Designing a nanobody against a Rieske 2Fe-2S domain-containing protein

The target, a Rieske 2Fe-2S domain-containing protein: MSTDLSPGQGAGQGAGQGTGQGAGLHHLGPLDQVPVGEGRAFGVAGEQIAVFRLRDGSLRAVSAICPHKGGPIADGTIDQAVVMCPLHQHAFELDTGCSTTGAGPLRSYPVFADGNRNIVLQLP

The starting nanobody (both chains are numbered sequentially): QVQLVESGGGLVQPRGSLRLSCAASGFTSKNYTISWYRQAPGKEREMVSTIEIRFGMKNYSDSVKGRFTISRDNAKNTVYLHMNSLKPEDTAVYYCNALKGDDQPWGQGTQVTVSS

Folding the sequences together gives this model.
Amino acid sequence: MSTDLSPGQGAGQGAGQGTGQGAGLHHLGPLDQVPVGEGRAFGVAGEQIAVFRLRDGSLRAVSAICPHKGGPIADGTIDQAVVMCPLHQHAFELDTGCSTTGAGPLRSYPVFADGNRNIVLQLP
Amino acid sequence: QVQLVESGGGLVQPRGSLRLSCAASGFTSKNYTISWYRQAPGKEREMVSTIEIRFGMKNYSDSVKGRFTISRDNAKNTVYLHMNSLKPEDTAVYYCNALKGDDQPWGQGTQVTVSS
Repeated sequence: MSTDLSPGQGAGQGAGQGTGQGAGLHHLGPLDQVPVGEGRAFGVAGEQIAVFRLRDGSLRAVSAICPHKGGPIADGTIDQAVVMCPLHQHAFELDTGCSTTGAGPLRSYPVFADGNRNIVLQLP
Repeated sequence: QVQLVESGGGLVQPRGSLRLSCAASGFTSKNYTISWYRQAPGKEREMVSTIEIRFGMKNYSDSVKGRFTISRDNAKNTVYLHMNSLKPEDTAVYYCNALKGDDQPWGQGTQVTVSS
């Protein structure tokens, strides 16, 4: 399925898979890769990104590497608002990446499932 | 509950334009996606375009990219599909539907006919 992306940019620069005029959209494959209530890590244009699927069916994407000691965010426990890193239990808001426990923030990224149930992620 | 009603279809000449509307009601948050689909006679229903409401992200099938534009009017809770440079192969019944965890019933759709 095609996206609203314009082709043309090389790998490794700026906002990901390149369009000539906008932020890059990246197709990560079927939604079913991410079970409801869980997260999965994806390597996207050199970034490690955790995609979570919430109980209401919506998706969230944040950095997969905890800024404190590098814990695996994708394996973290979630509710509708927060992910807790399994290594030292630092917590981060899924919408913003902001820490609620005093760690440095995660980056957050727009993400959605399209009408064909494929995951689409936007990198800056 | 959630309801989506399509309108705006009609008969149009090739290279003409048409705007379809998808009136939405019953959503309690911005955590949803509206997609337009179409089904031509004898063909399977296919996705045409998607708009994600929370961030405003948009996606198009290859067959319509560059010709169709999807947009939303938050004040009217309405999603539009602006169809330009229409071709006979765009003739189909067009449907809008929301992505949710369970199957959603399809509406009756709105017929678009691009004449020769």

All structures and binding outcomes here are computed predictions, not measurements.

1. What does N31Y/M57L/K100R, a swap in each CDR loop, do to the starting design? Prediction: it ranks far higher and becomes the best design so far. The pose shifts. Where Asn31 met only the target's Ser58, Tyr31 also reaches Arg60 and hydrogen-bonds to Asp95. Leu57 keeps methionine's contacts with target Phe112 and Gln122 but loses Pro110, and Arg100 grazes target Asp56 and Gly57. Tyrosine's reach plausibly helps, though no swap is tested alone.

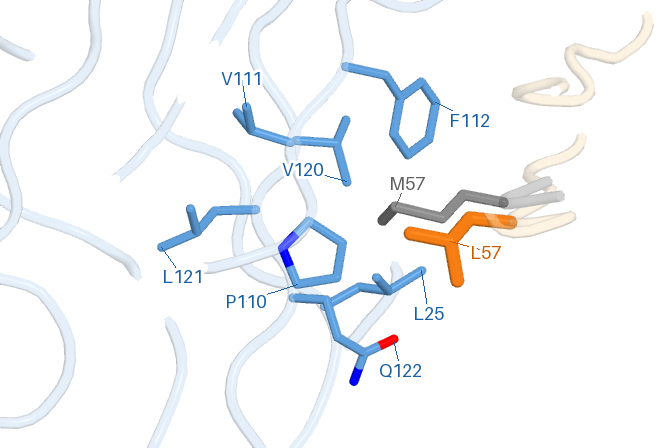
M57L near target Pro110, Phe112 and Gln122, with the old side chain gray, the new one orange and target residues blue. These views use one predicted model apiece and draw its polar contacts as dashes; only those that persist from model to model count as bonds in the text.

2. How does T50D/D102Q, in CDR2 and CDR3, compare with that design? Prediction: it comes out behind. Asp50 keeps threonine's hydrogen bond to the target's Gly115 backbone, but loses Phe112 and puts a negative charge beside Asp114. Gln102 gives up aspartate's salt bridge to target Arg117, and the binder's Ser35 lets go of Gly115. Charge repulsion may be part of the cost.

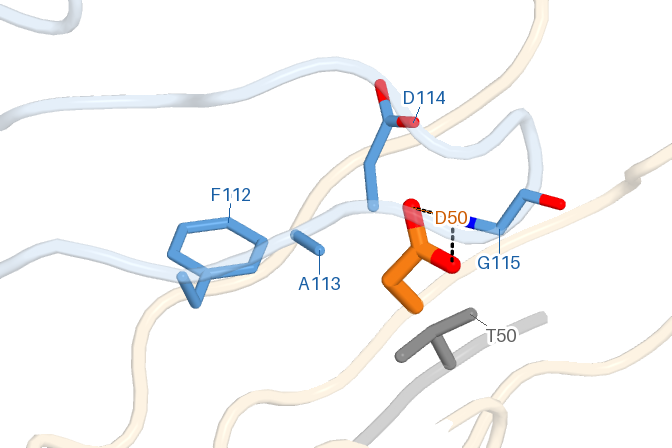
T50D beside target Phe112, Asp114 and Gly115.

3. What happens with F55Y/L57N, which makes CDR2 more polar? Prediction: the calculation strongly disfavors it and finds no reliable pose. Phe55 had rested on the target's Pro110, and Leu57 on Phe112 and Gln122. Asparagine may be a poor partner for that largely nonpolar surface, but there are no new contacts to check.

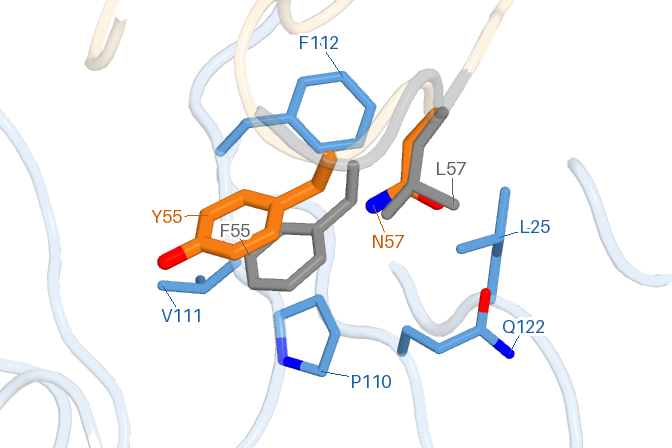
F55Y/L57N laid onto the earlier pose, near target Pro110, Phe112 and Gln122.

4. And L57R/L99I, in CDR2 and CDR3? Prediction: this mutant ranks far lower, with no trustworthy placement on the target. Arginine brings a charge where Leu57 covered target Phe112, while isoleucine changes the branching of the side chain that touched target Ala113. Either could spoil the fit.

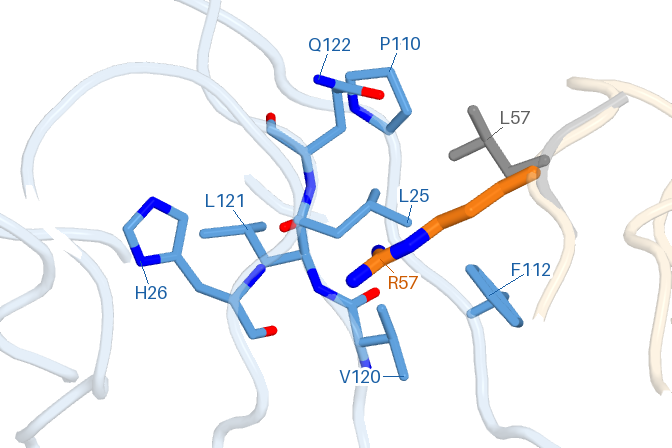
L57R laid onto the earlier pose, near target Pro110, Phe112 and Gln122.

5. What comes of Y31F/T50Y, removing a hydroxyl in CDR1 and adding a ring in CDR2? Prediction: the ranking is essentially unchanged, and the swaps are not kept. Phe31 loses tyrosine's contacts, and Tyr50 lies against target Phe112 and Asp114 without threonine's bond to Gly115. In a shifted pose, the binder's Thr33 and Tyr37 gain hydrogen bonds to the backbone of target Ala113 and Asn116, perhaps offsetting these and other losses.

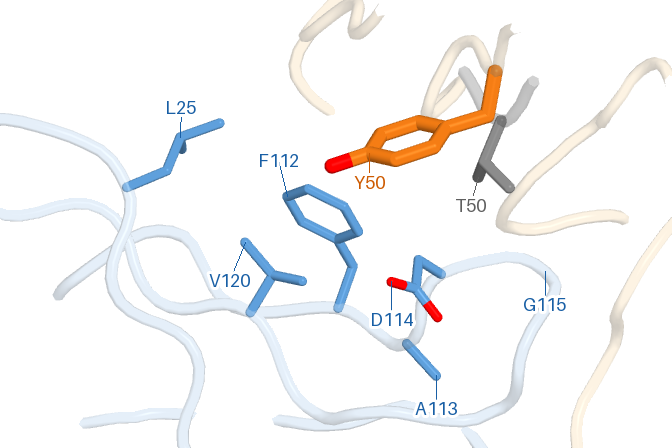
T50Y beside target Phe112, Asp114 and Gly115.

6. How does Y31K/L57F, in CDR1 and CDR2, fare? Prediction: it falls far behind, and its pose is uncertain. Lysine would put a positive charge where Tyr31 met the target's Arg60, and phenylalanine is bulkier than the leucine beside target Phe112. Both are possible causes.

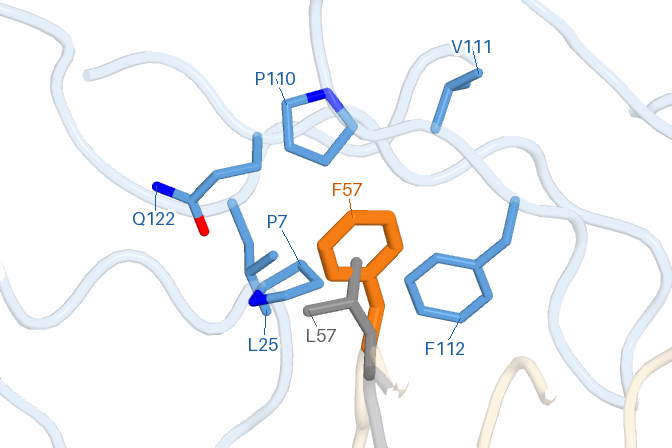
L57F near target Pro110, Phe112 and Gln122.

7. What about T50I/D102L, two swaps to nonpolar side chains? Prediction: the pair is expected to destabilize the complex. Ile50 still touches target Phe112 and Asp114 but has no hydroxyl to bond with Gly115. Leu102 trades the salt bridge to target Arg117 for contact with Asp56 and Gly57. The pose shifts, and hydrogen bonds gained elsewhere apparently do not repay the losses.

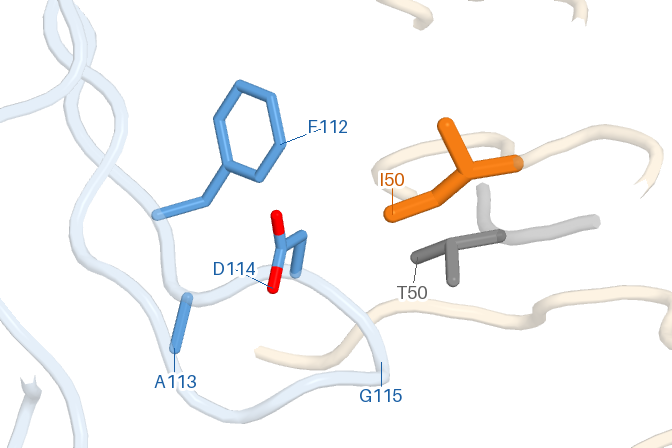
T50I beside target Phe112, Asp114 and Gly115.

8. Where does R54H/D102Q, in CDR2 and CDR3, rank? Prediction: far lower, with no dependable pose. Arg54 had formed a salt bridge with the target's Asp95, and Asp102 with its Arg117. Since Gln102 still allowed a pose in mutant 2, suspicion falls on the shorter, mostly neutral His54.

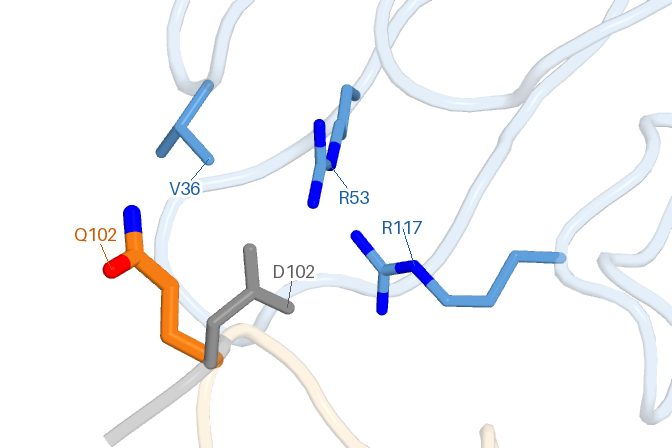
D102Q near target Val36, Arg53 and Arg117.

9. What does Y31H/F55Y, exchanging rings in CDR1 and CDR2, do? Prediction: it comes out about level, so the best design so far stands. His31 loses target Ser58 but hydrogen-bonds to both Arg60 and Asp95, suggesting that another polar ring can serve here. Tyr55 rests on target Pro110 as phenylalanine did, which points to Asn57 as the likelier problem in mutant 3.

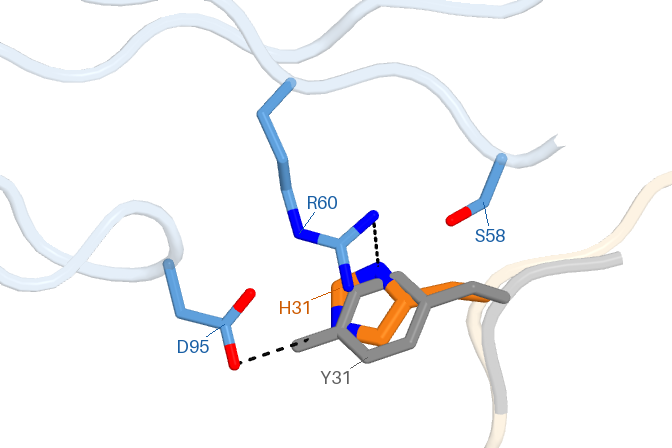
Y31H among target Ser58, Arg60 and Asp95.

10. What follows from T33K/E52K, adding lysines to CDR1 and CDR2? Prediction: it is heavily disfavored, and no convincing pose emerges. Thr33 and Glu52 both lay against the target's Phe112. Two long, positive side chains may crowd that ring and repel each other.

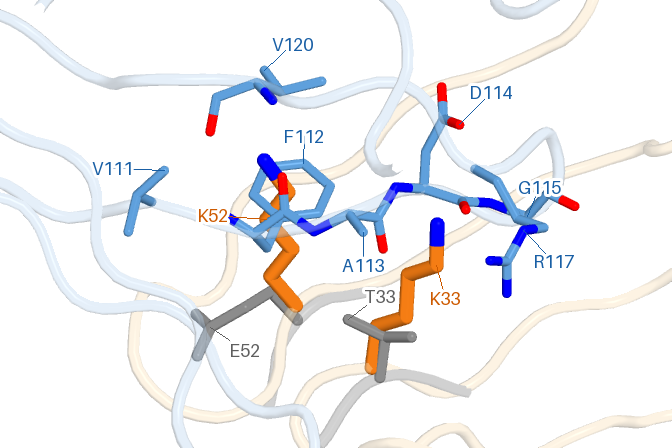
T33K/E52K laid onto the earlier pose, around target Phe112, Ala113 and Asp114.

11. How does Y31N/R54V, shortening side chains in CDR1 and CDR2, compare? Prediction: it lands far behind and cannot be placed reliably. Tyr31 and Arg54 both bonded to the target's Asp95. The starting design held a pose with Asn31, so losing Arg54, alone or together with the tyrosine, is the likelier cause.

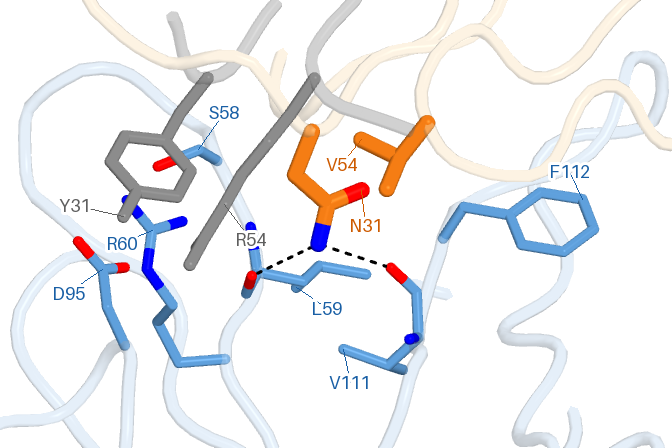
Y31N/R54V near target Ser58, Arg60 and Asp95.

12. What about T50V/R54I, both in CDR2? Prediction: this mutant ranks lower. Val50 keeps threonine's contacts with target Phe112 and Asp114 but not its bond to Gly115. Ile54 makes no lasting contact, and as the pose shifts, the binder's Tyr31 also leaves target Asp95. New hydrogen bonds to target Ala113 and Asn116 seem insufficient to compensate.

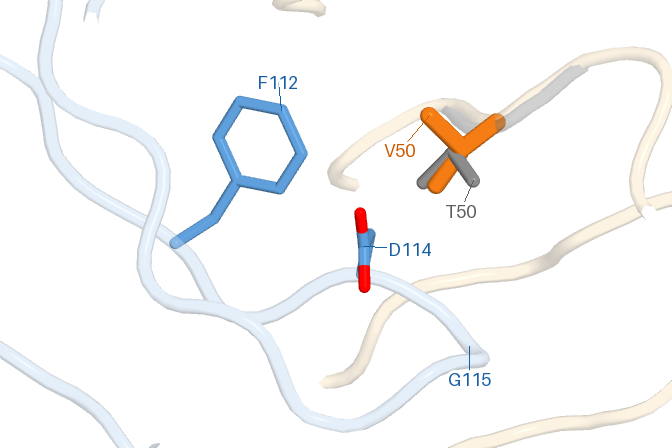
T50V beside target Phe112, Asp114 and Gly115, with the old binder laid onto the new pose.

13. What does F55W/L99F, enlarging side chains in CDR2 and CDR3, do? Prediction: the calculation favors it, making it the best design so far. Trp55 stays on the target's Pro110, which the binder's Leu57 now touches too. Where Leu99 met only target Ala113, Phe99 also reaches Leu31 and Arg117. This broader packing may outweigh the loss of the salt bridge from binder Asp102 to Arg117.

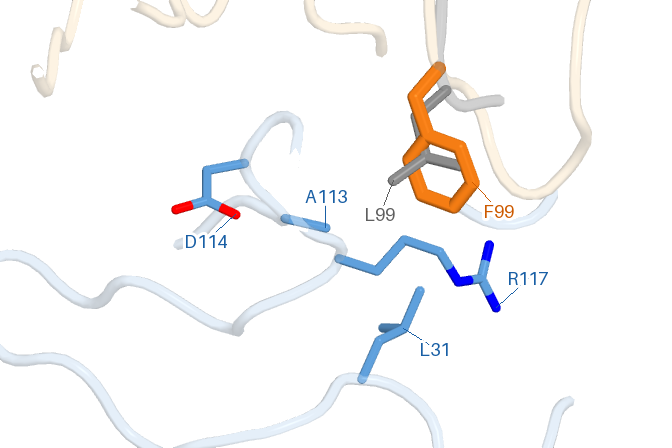
L99F among target Leu31, Ala113 and Arg117.

14. How does I53L/W55F, which returns position 55 to phenylalanine, fare? Prediction: it comes out ahead and is carried forward. Neither isoleucine nor leucine at 53 contacts the target steadily, and either ring at 55 rests on target Pro110, so local contacts do not explain the gain. Elsewhere, the binder's Tyr31, Tyr37 and Arg100 gain hydrogen bonds to target Arg60, Arg117 and the Asp56 backbone, respectively. Tryptophan appears unnecessary.

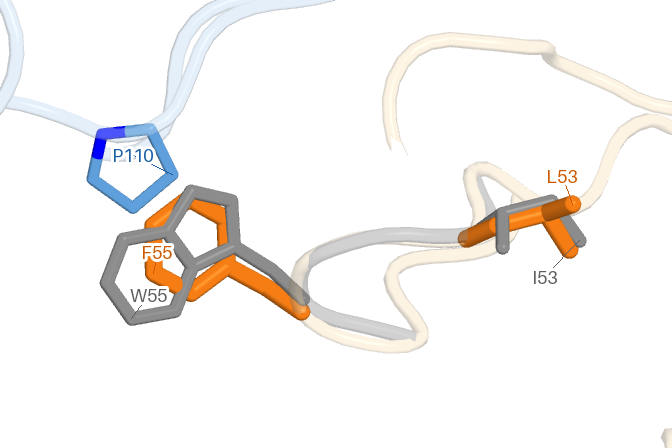
I53L/W55F, with target Pro110.

15. What happens with Y31T/L57F/F99Y, spanning the CDR loops? Prediction: it is expected to destabilize the complex greatly. Thr31 loses tyrosine's hold on target Ser58, Arg60 and Asp95. Phe57 keeps leucine's partners, while Tyr99 gives up target Arg117 and bonds to the Gly57 backbone. The binder's Tyr37, Arg54 and Arg100 also lose hydrogen bonds, so the cost may be shared.

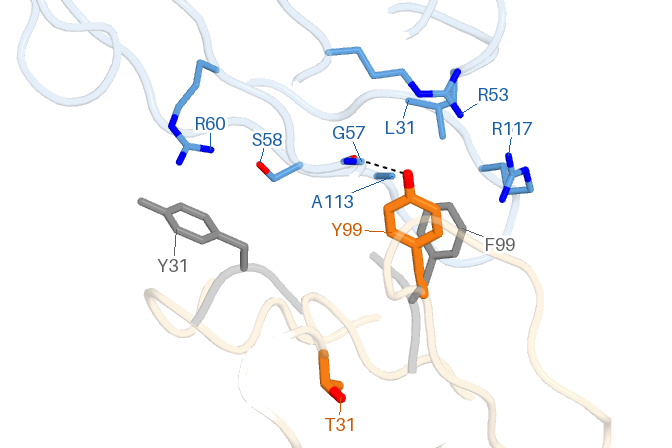
Y31T/F99Y near target Leu31, Gly57, Ser58, Arg60 and Arg117.

16. And R54D/L57W, both in CDR2? Prediction: it ranks far below the best design so far. Asp54 makes no stable contact, and the binder's Tyr31 loses target Arg60 and Asp95. Trp57 keeps target Pro110 and Phe112 but exchanges Gln122 for Val111. Although Arg54 sat near the like-charged target Arg60, its salt bridge to Asp95 probably matters more.

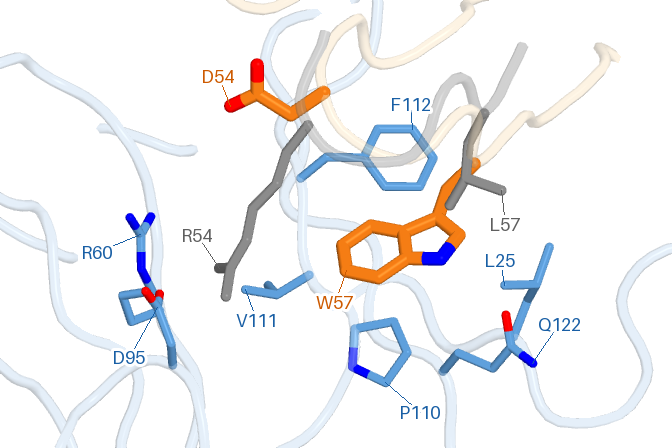
R54D/L57W near target Arg60, Asp95, Pro110 and Phe112.

17. How does F55M/N59E, again in CDR2, compare? Prediction: it is disfavored. Met55 still touches the target's Pro110. Glu59 finds a hydrogen bond to target His27 but replaces asparagine's bond to Asp114 with a likely repulsion, echoing mutant 2. The binder's Tyr37 and Arg54 also lose hydrogen bonds.

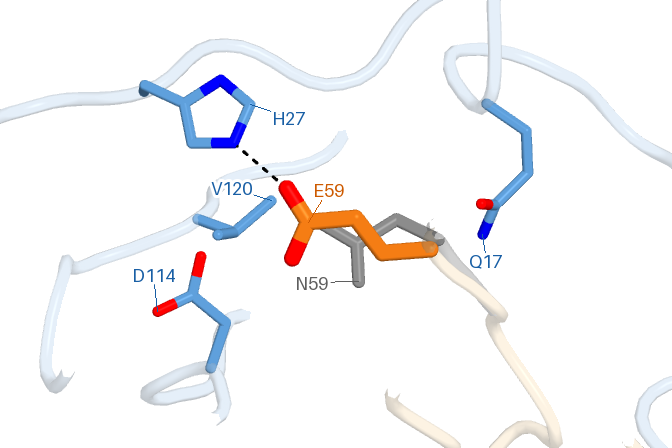
N59E near target His27 and Asp114, with the old binder laid onto the new pose.

18. What comes of S35K/T50P/L57V, in CDR1 and CDR2? Prediction: it trails by a wide margin, without a credible pose. Ser35 and Thr50 both hydrogen-bonded to the target's Gly115 backbone. Lysine may be too long there, proline has no hydroxyl, and valine has less reach toward target Phe112 than Leu57. Their effects cannot be separated.

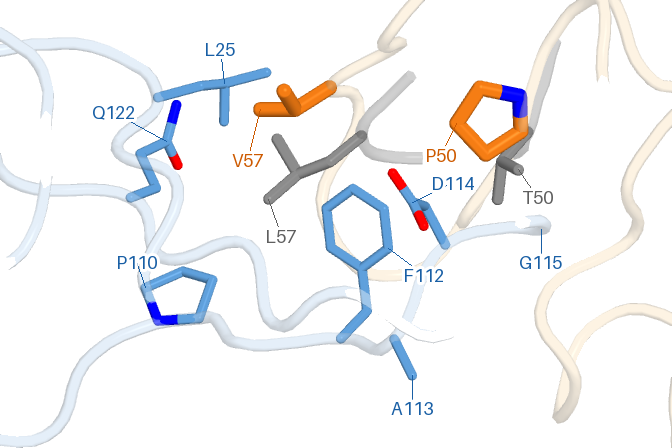
T50P/L57V laid onto the earlier pose, near target Pro110, Phe112, Asp114 and Gly115.

The best design overall is mutant 14, carrying N31Y/I53L/M57L/L99F/K100R. It ranks far above the start, with a confidently predicted interface.

Its sequence: QVQLVESGGGLVQPRGSLRLSCAASGFTSKYYTISWYRQAPGKEREMVSTIELRFGLKNYSDSVKGRFTISRDNAKNTVYLHMNSLKPEDTAVYYCNAFRGDDQPWGQGTQVTVSS

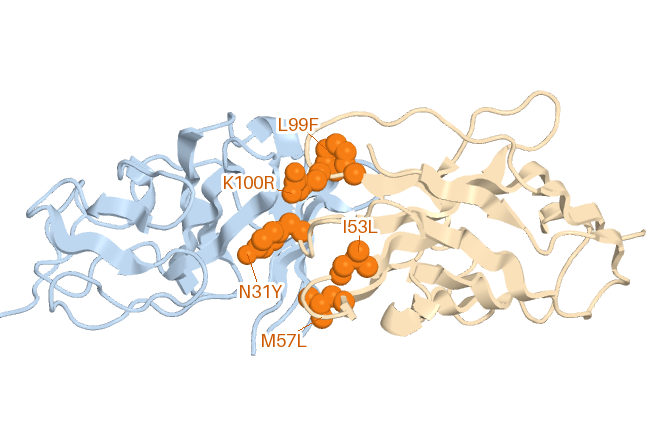
The final complex, with the target pale blue, the binder pale orange and side chains that differ from the start as orange spheres.

What does this target want from a binder? At its Arg60 and Asp95, the predictions favor a polar ring at binder position 31, tyrosine or histidine, alongside Arg54. Every mutant replacing that arginine ranks lower, though each carries another swap too.

Around the target's Pro110 and Phe112, they favor a ring at binder position 55 and leucine at 57, with Thr33 and Glu52 also against Phe112. Along its Asp114 and Gly115, the binder uses neutral hydrogen-bonding side chains, Ser35, Tyr37, Thr50 and Asn59, backed by packing from Met47. In CDR3, Phe99 covers target Leu31, Ala113 and Arg117, Arg100 bonds to the Asp56 backbone, and Asp103 pairs with Arg117.

The predictions argue against acidic side chains facing target Asp114, lysines at binder positions 31, 33, 35 and 52, and polar, bulkier or shorter replacements for Leu57. Because the swaps always come in groups, these preferences are inferred from the pattern across mutants.